Target, a SHOCT domain-containing protein from Methanobrevibacter: MGKLSKLGFLINPNGNMPKGDIKSKNIEFDFLGLLIETKDGEENTFNGAIKLDEGSIYVEKRSRLNGKVKDSFDIDYDDINQDDIQRIADNRIQFNLADKNLLLKTLDDDMLNNFEYKLINKLTTGSFEIEEKSQLKEVILNIPEEIRKYHDLYKDGIITEEEFENKKKELLNS

Starting minibinder, 63 residues: MHFSPGAGYNMLIEMEGMEFTEENFRKELRRVAKADGEEDLTKLERIVKDFYEYAKRLREKLQ

Modelled complex:
């Protein structure tokens, strides 16, 4: 936190967040990777960040180079069915929405597995909170390995201290 | 031109299925920059090698 608070880098340490939105810097995203949007036959690729909120899926479409948010939108869980989500490879998930398709690509299969599990649980909601608790146990078992990965990225200067600390906090508090 | 750390991670995704070399990285980075609306590719050339080395280290850590 020391370095990150020094110059306001907490707001925009890597160019991924709007400078005036402090809440954006503290969002714990469930998916980080490439987001390929196909709409009306046109394919556009973004850096994607997706948060599974209580009532909706929050999606940021970011610049591929500087990480600035180009667009954001929400998908209501009531507007999407389990059948609209397809795992098409170990590192790829596709959303078939009413007006567009979203293809998620990543290098982190474990993060994608956790994201998919959380998403499916949200879509099959109702009264079954017990399944989420069981899957949290499995995520917890993988947490030390994920923290080590992100710490090494920080040590090599690939991510900022804020990015590492936010991810570490996310992993330890879930 | 400023590149976020997250851009390095995503360049590795962009290069999935390609041989990871500086020349292929340069080619993909130019393609991505044009698609992202960057019109001044000369600034890109000044940082390609450093950005490639950055992505190379990230790739090594992720494997």
């Amino acid at each position: 936190m020391g370095k990150l608070s020094k110059l306001g880098f907490l707001i925009n340490p890597n160019g991924n967040m709007p400078k005036g939105d402090i809440k954006s810097k503290n969002i714990e995203f469930d998916f980080l990777g490439l987001l390929i949007e196909t709409k009306d036959g046109e394919e556009n690729t973004f850096n994607g960040a997706i948060k599974l909120d209580e009532g909706s899926i929050y999606v940021e479409k970011r610049s591929r180079l500087n990480g600035k948010v180009k667009d954001s939108f929400d998908i209501d869980y009531d507007d999407i069915n389990q059948d609209d989500i397809q795992r098409i490879a170990d590192n790829r998930i596709q959303f078939n929405l009413a007006d567009k398709n979203l293809l998620l690509k990543t290098l982190d299969d474990d993060m994608l597995n956790n994201f998919e599990y959380k998403l499916i649980n949200k879509l099959t909601t109702g009264s079954f909170e017990i399944e989420e608790k069981s899957q949290l146990k499995e995520v917890i078992l993988n947490i030390p390995e994920e923290i080590r990965k992100y710490h090494d990225l920080y040590k090599d200067g690939i991510i900022t201290e804020e990015e590492f600390e936010n991810k570490k906090k996310e992993l330890l508090n879930s | 031109m400023h590149f976020s750390p997250g851009a390095g991670y995503n360049m590795l995704i962009e290069m999935e299925g390609m041989e990871f070399t500086e020349e292929n990285f340069r080619k993909e980075l130019r393609r991505v920059a044009k698609a992202d609306g960057e019109e001044d590719l000369t600034k890109l050339e000044r940082i390609v090698k450093d950005f490639y080395e950055y992505a190379k280290r990230l790739r090594e850590k992720l494997q």

The binder's first helix lies against target strand residues G33, L34, N47 and K105 and loop residues T106 and L107. Its opening loop and second helix meet the target's S63–N66 loop, where positive R64 sits beside hydrophobic L65. All structures and outcomes here are computed predictions, and binding has not been measured. Every edit is made to the binder, beginning from the best version so far, called the working design.

## Design 1: P5L + I13V

In helix 1, P5 has no stable contact, while I13 nestles among target G33, L34 and K105–L107. What do leucine and valine do here?

Result: Predicted binding is weaker, and the binder cannot be placed reliably. Valine may underfill the site, though P5L could also contribute.

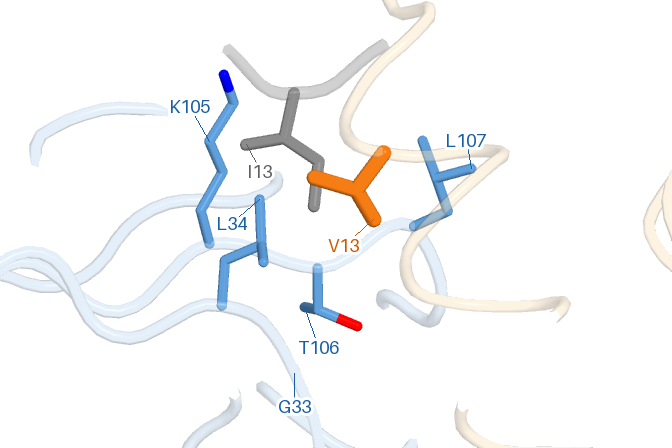
I13V beside target G33, L34 and K105–L107, with the old side chain gray, the new one orange and target residues blue. In every panel, a dashed line is a polar contact in that particular model; the description keeps to bonds found in a majority of the models.

## Design 2: A35E + D36E

In helix 2, A35 grazes target R64, while D36 hydrogen-bonds to the target's S63–L65 stretch and pairs with its K70. How do glutamates fare?

Result: The modelled interface improves, and both edits are kept. The pose shifts, E35 forms a salt bridge with target R64, and E36 still holds S63 and K70. Added charge complementarity is a plausible cause.

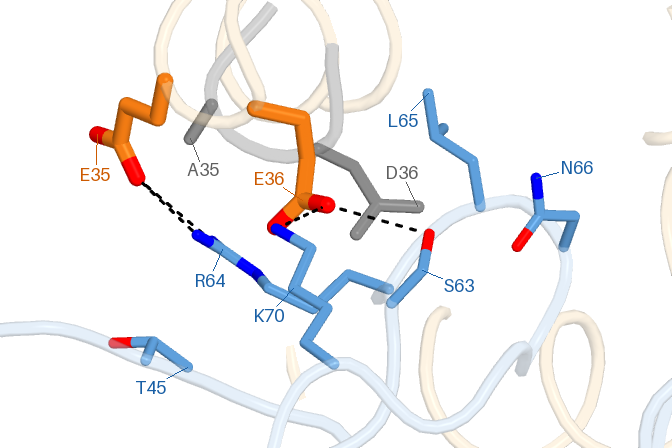
A35E + D36E near target S63, R64, L65 and K70.

## Design 3: G6E

G6 in helix 1 only brushes target N47. What happens when it gains an acidic side chain?

Result: Predicted binding is much stronger, and G6E joins the working design. E6 hydrogen-bonds to target N26, and a shift brings binder F3 and P5 against target P18, with P5 also meeting K25. These contacts may help, as may glutamate's greater preference for helices.

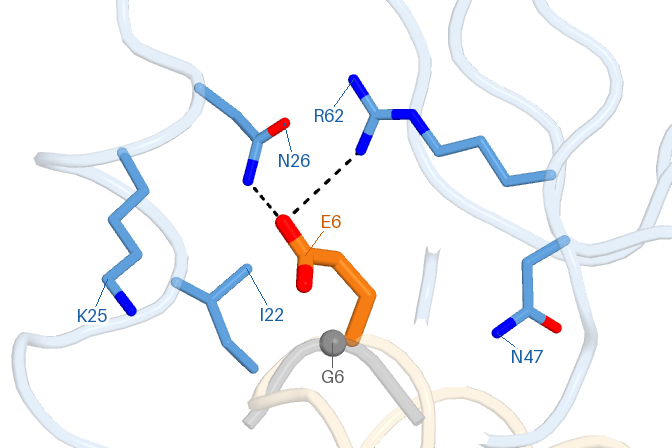
G6E near target K25, N26 and N47, with the old binder overlaid on the new pose.

## Design 4: N10P

N10 in helix 1 rests on target G33, L34 and N47, hydrogen-bonding to N47 and the L34 backbone. How does proline compare?

Result: The modelled interface deteriorates sharply, leaving no dependable pose. Proline cannot donate hydrogen bonds and probably distorts the helix.

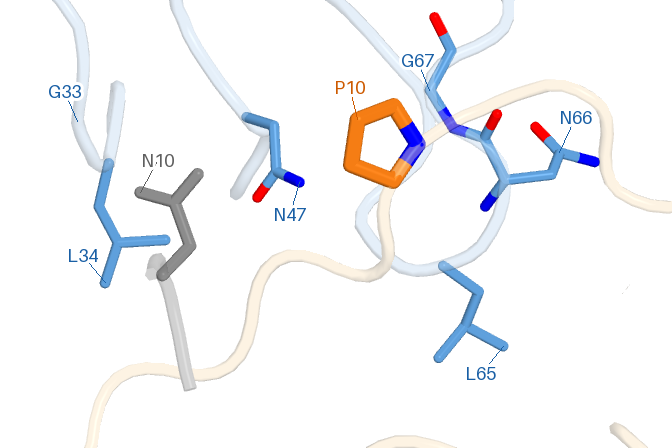
N10P overlaid on the earlier pose, near target G33, L34 and N47.

## Design 5: E36I + D50N

E36 bonds with target S63 and K70, while D50 in helix 3 skims target N16. What follows from removing both charges?

Result: Predicted binding is much weaker. I36 still lies against target R64 and L65 but loses the polar links, the likeliest cost. N50 makes only glancing contact.

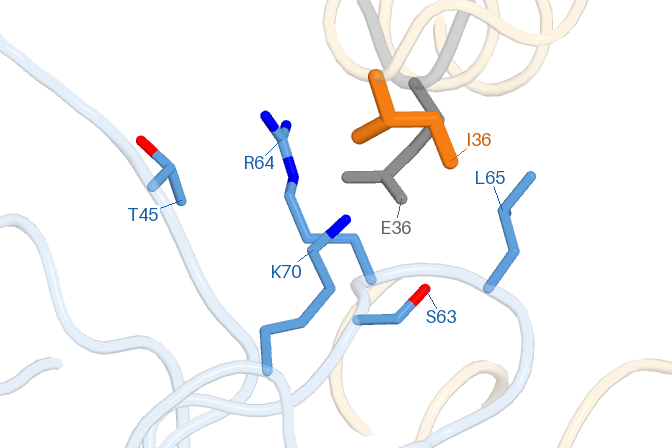
E36I beside target S63, R64, L65 and K70.

## Design 6: F3S + N10L

F3 in the opening loop leans on target P18 and L65, and N10 hydrogen-bonds to target L34 and N47. How do serine and leucine fare?

Result: The modelled interface deteriorates greatly. In a shifted pose, S3 has no lasting contact, and L10 reaches target R64 but lacks asparagine's hydrogen bonds. Losing the aromatic ring may matter, though the edits cannot be separated.

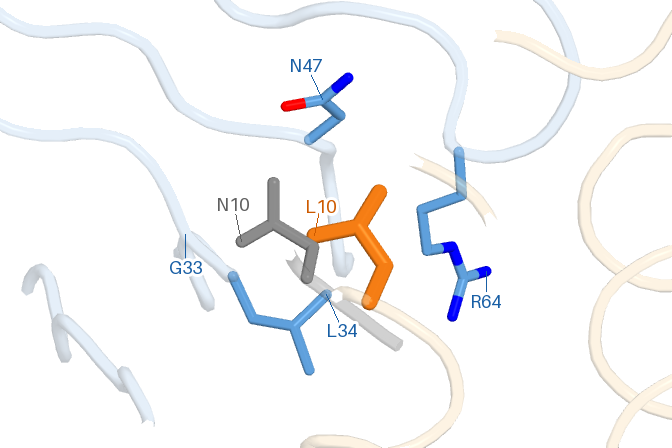
N10L among target G33, L34, N47 and R64.

## Design 7: Y9F

Y9 in helix 1 hydrogen-bonds to target T106 and the L107 backbone. What does removing its hydroxyl do?

Result: Predicted binding is far weaker. The ring contacts target L107, but both bonds disappear, and binder P5, E6 and L12 also lose contacts. The hydroxyl probably helps position the helix.

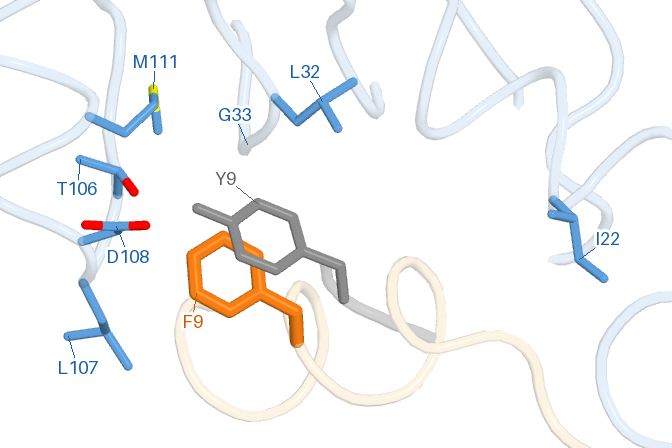
Y9F beside target T106, L107 and D108.

## Design 8: E35V + E38G

E35 pairs with target R64, and loop residue E38 grazes target L65. What is the effect of neutral replacements?

Result: The modelled interface deteriorates. V35 hardly reaches target R64 and G38 has no stable partner, although binder E39 now meets target L65. The lost salt bridge is a likely cause.

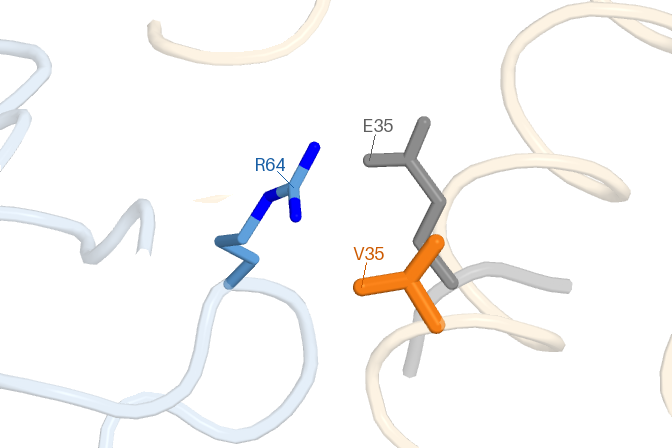
E35V beside target R64.

## Design 9: D50Y

D50 makes only faint contact with target N16. How does an aromatic ring fare here?

Result: Predicted binding is essentially unchanged, so the working design stands. Y50 settles against target P13 and M17, and binder Y9 gains a bond to the target's D108 backbone, while E6 loses its bond to target N26. Gains and losses may cancel.

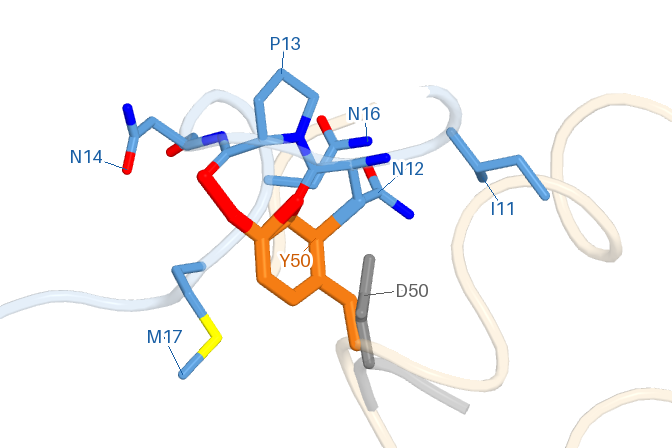
D50Y near target P13, N16 and M17.

## Design 10: I13Q + K43F

I13 sits between target G33–L34 and K105–L107, while K43 in helix 3 has no regular partner. What do glutamine and phenylalanine bring?

Result: Much weaker binding is predicted, with no reliable placement. Polar glutamine probably suits this leucine-lined patch poorly, though K43F may share responsibility.

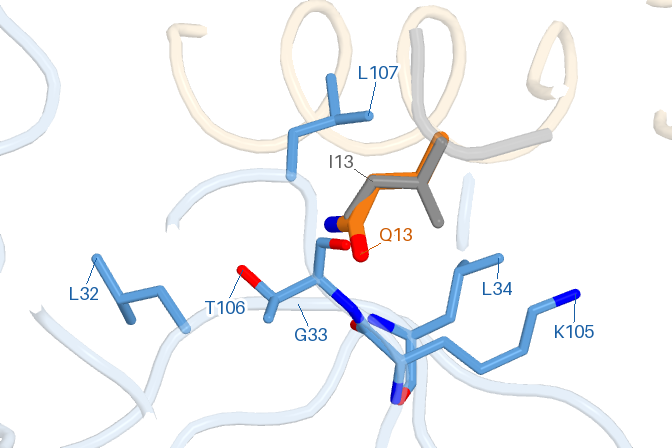
I13Q overlaid on the earlier pose, near target L34 and K105–L107.

## Design 11: E14H + I47V

E14 in helix 1 touches target L34 and pairs with R64, while I47 in helix 3 lacks a stable target contact. How do these edits play out?

Result: The modelled interface deteriorates markedly. H14 touches the same residues without the salt bridge. The pose shifts, and binder F3, S4 and P5 lose contacts, although E36 now pairs with target R64. Removing the charge may drive this rearrangement.

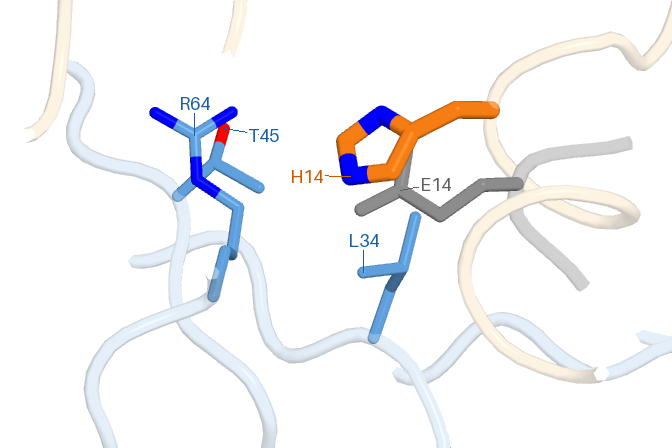
E14H beside target L34, T45 and R64.

## Design 12: L12K + R57I

L12 in helix 1 rests against target L107, and R57 in helix 3 has no steady partner. What if one gains a charge and the other loses one?

Result: Predicted binding is much weaker. I57 finds target L4, but K12 scarcely meets target L107, and binder Y9 loses its bond to that backbone. Lysine probably disturbs a hydrophobic edge that supports Y9.

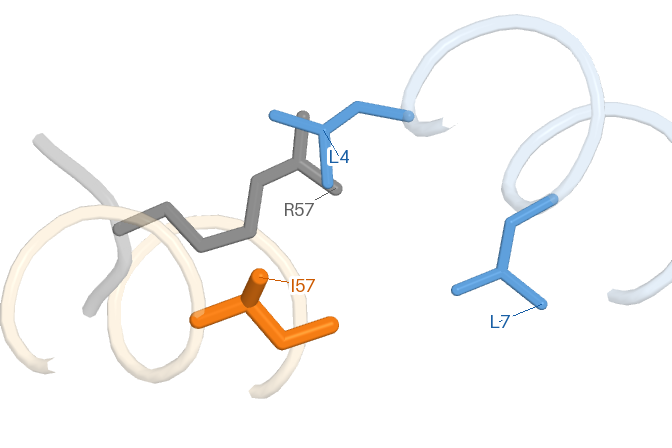
R57I near target L4 and L7, with the old binder overlaid on the new pose.

## Design 13: S4Y + E6P

Loop residue S4 bonds backbone to backbone with target L65 and touches N66, while E6 bonds to target N26. How do tyrosine and proline compare?

Result: The modelled interface deteriorates severely. Those contacts vanish as the pose shifts, P6 meets target F9, and binder F3 and P5 leave target P18. Added bulk or consecutive prolines may reshape this segment.

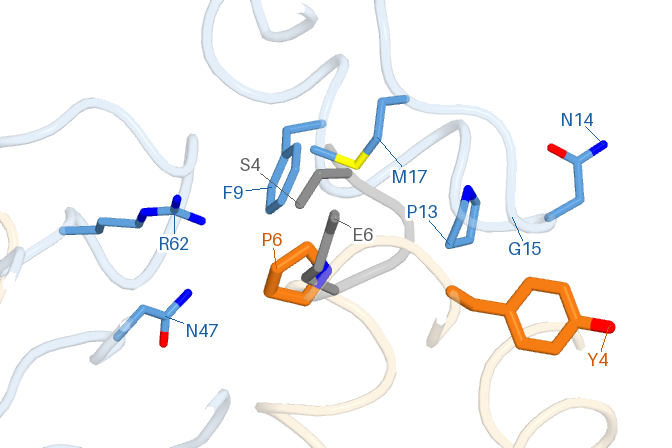
S4Y + E6P near target F9, P13 and N47, with the old binder overlaid on the new pose.

## Design 14: M1N + H2N

At the binder's tip, M1 has no settled contact and H2 brushes target L65 and N66. What do asparagines change?

Result: Predicted binding is weaker. Neither engages the target, and a shift costs binder F3, S4 and P5 contacts. The tip's own contacts do not explain this.

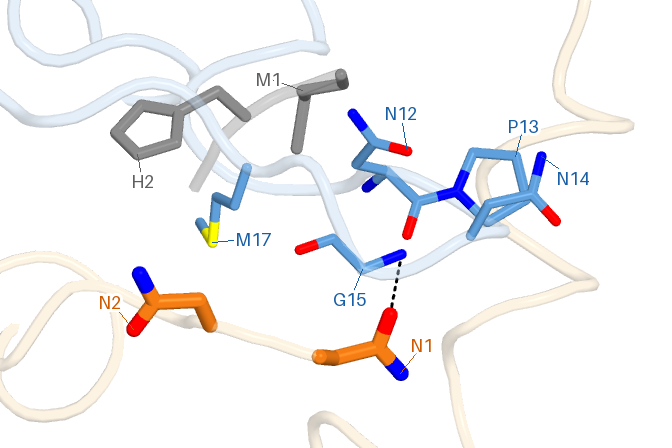
M1N + H2N near target N12–G15 and M17, with the old binder overlaid on the new pose.

## Design 15: N10I + D50A

N10 hydrogen-bonds to target L34 and N47, and D50 lightly meets target N16. What happens when both become nonpolar?

Result: Predicted binding is stronger, and both edits are kept. I10 lies against target G33, L34, N47 and R64, and A50 grazes target D156 and I158. The binder shifts, its F3, P5 and Y9 meeting target I158, Y150 and L7, respectively. Removing D50 may ease the approach to acidic target D156. Leucine touches the same residues as I10 in design 6, so hydrophobicity at position 10 does not ensure a gain.

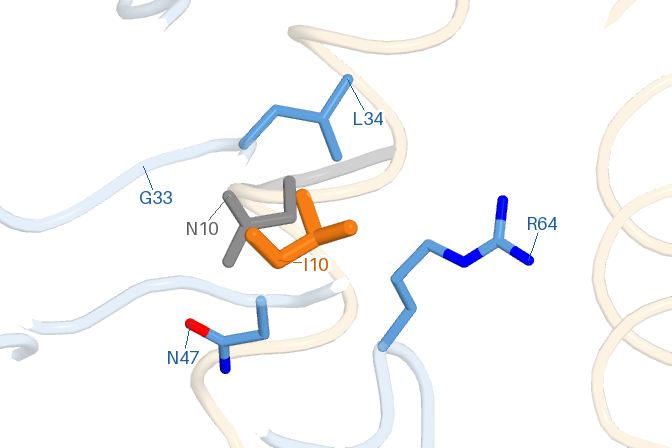
N10I among target G33, L34, N47 and R64, with the old binder overlaid on the new pose.

## Design 16: E45D + K61R

Neither E45 nor K61 in helix 3 consistently touches the target. What do charge-preserving edits do?

Result: Predicted binding stays about level, and the edits are not kept. Neither new residue engages the target, which probably explains this, although binder M1 loses contact with target L65.

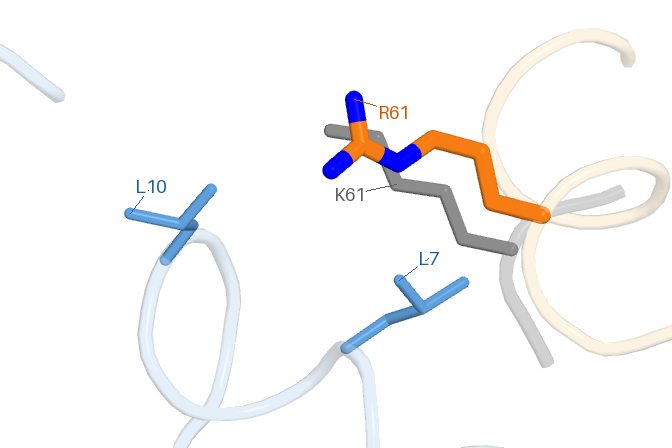
K61R with target L7 and L10.

## What the target wants

The best overall is design 15, carrying G6E + N10I + A35E + D36E + D50A, with a confidently modelled interface and much stronger predicted binding than the start.

Final sequence: MHFSPEAGYIMLIEMEGMEFTEENFRKELRRVAKEEGEEDLTKLERIVKAFYEYAKRLREKLQ

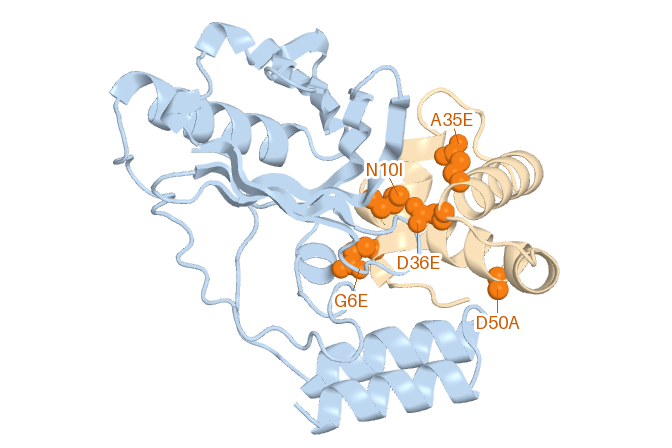
The final complex, with the target pale blue, the binder pale orange and side chains that differ from the start as orange spheres.

On helix 1, the predictions favor tyrosine at 9 to hydrogen-bond with target T106 and L107, and hydrophobic I10, L12 and I13 over the surface around target L34 and L107. They prefer glutamate to glycine at 6, although its partner changes with the pose and ends as target L10. The preferences at 6 and 9 rest on single edits, while the others are inferred from pairs.

Around target R64 and K70, the predictions favor glutamates at binder positions 14, 35 and 36. Target L65 is held by the binder's F3 ring and S4 backbone. With small, neutral A50 in place, binder I47, F51 and Y54 cover target I158.

The predictions argue against proline at 6 or 10, a smaller or polar residue at 13, lysine at 12, loss of the Y9 hydroxyl, neutralizing the acidic cluster, and disturbing the binder's opening loop.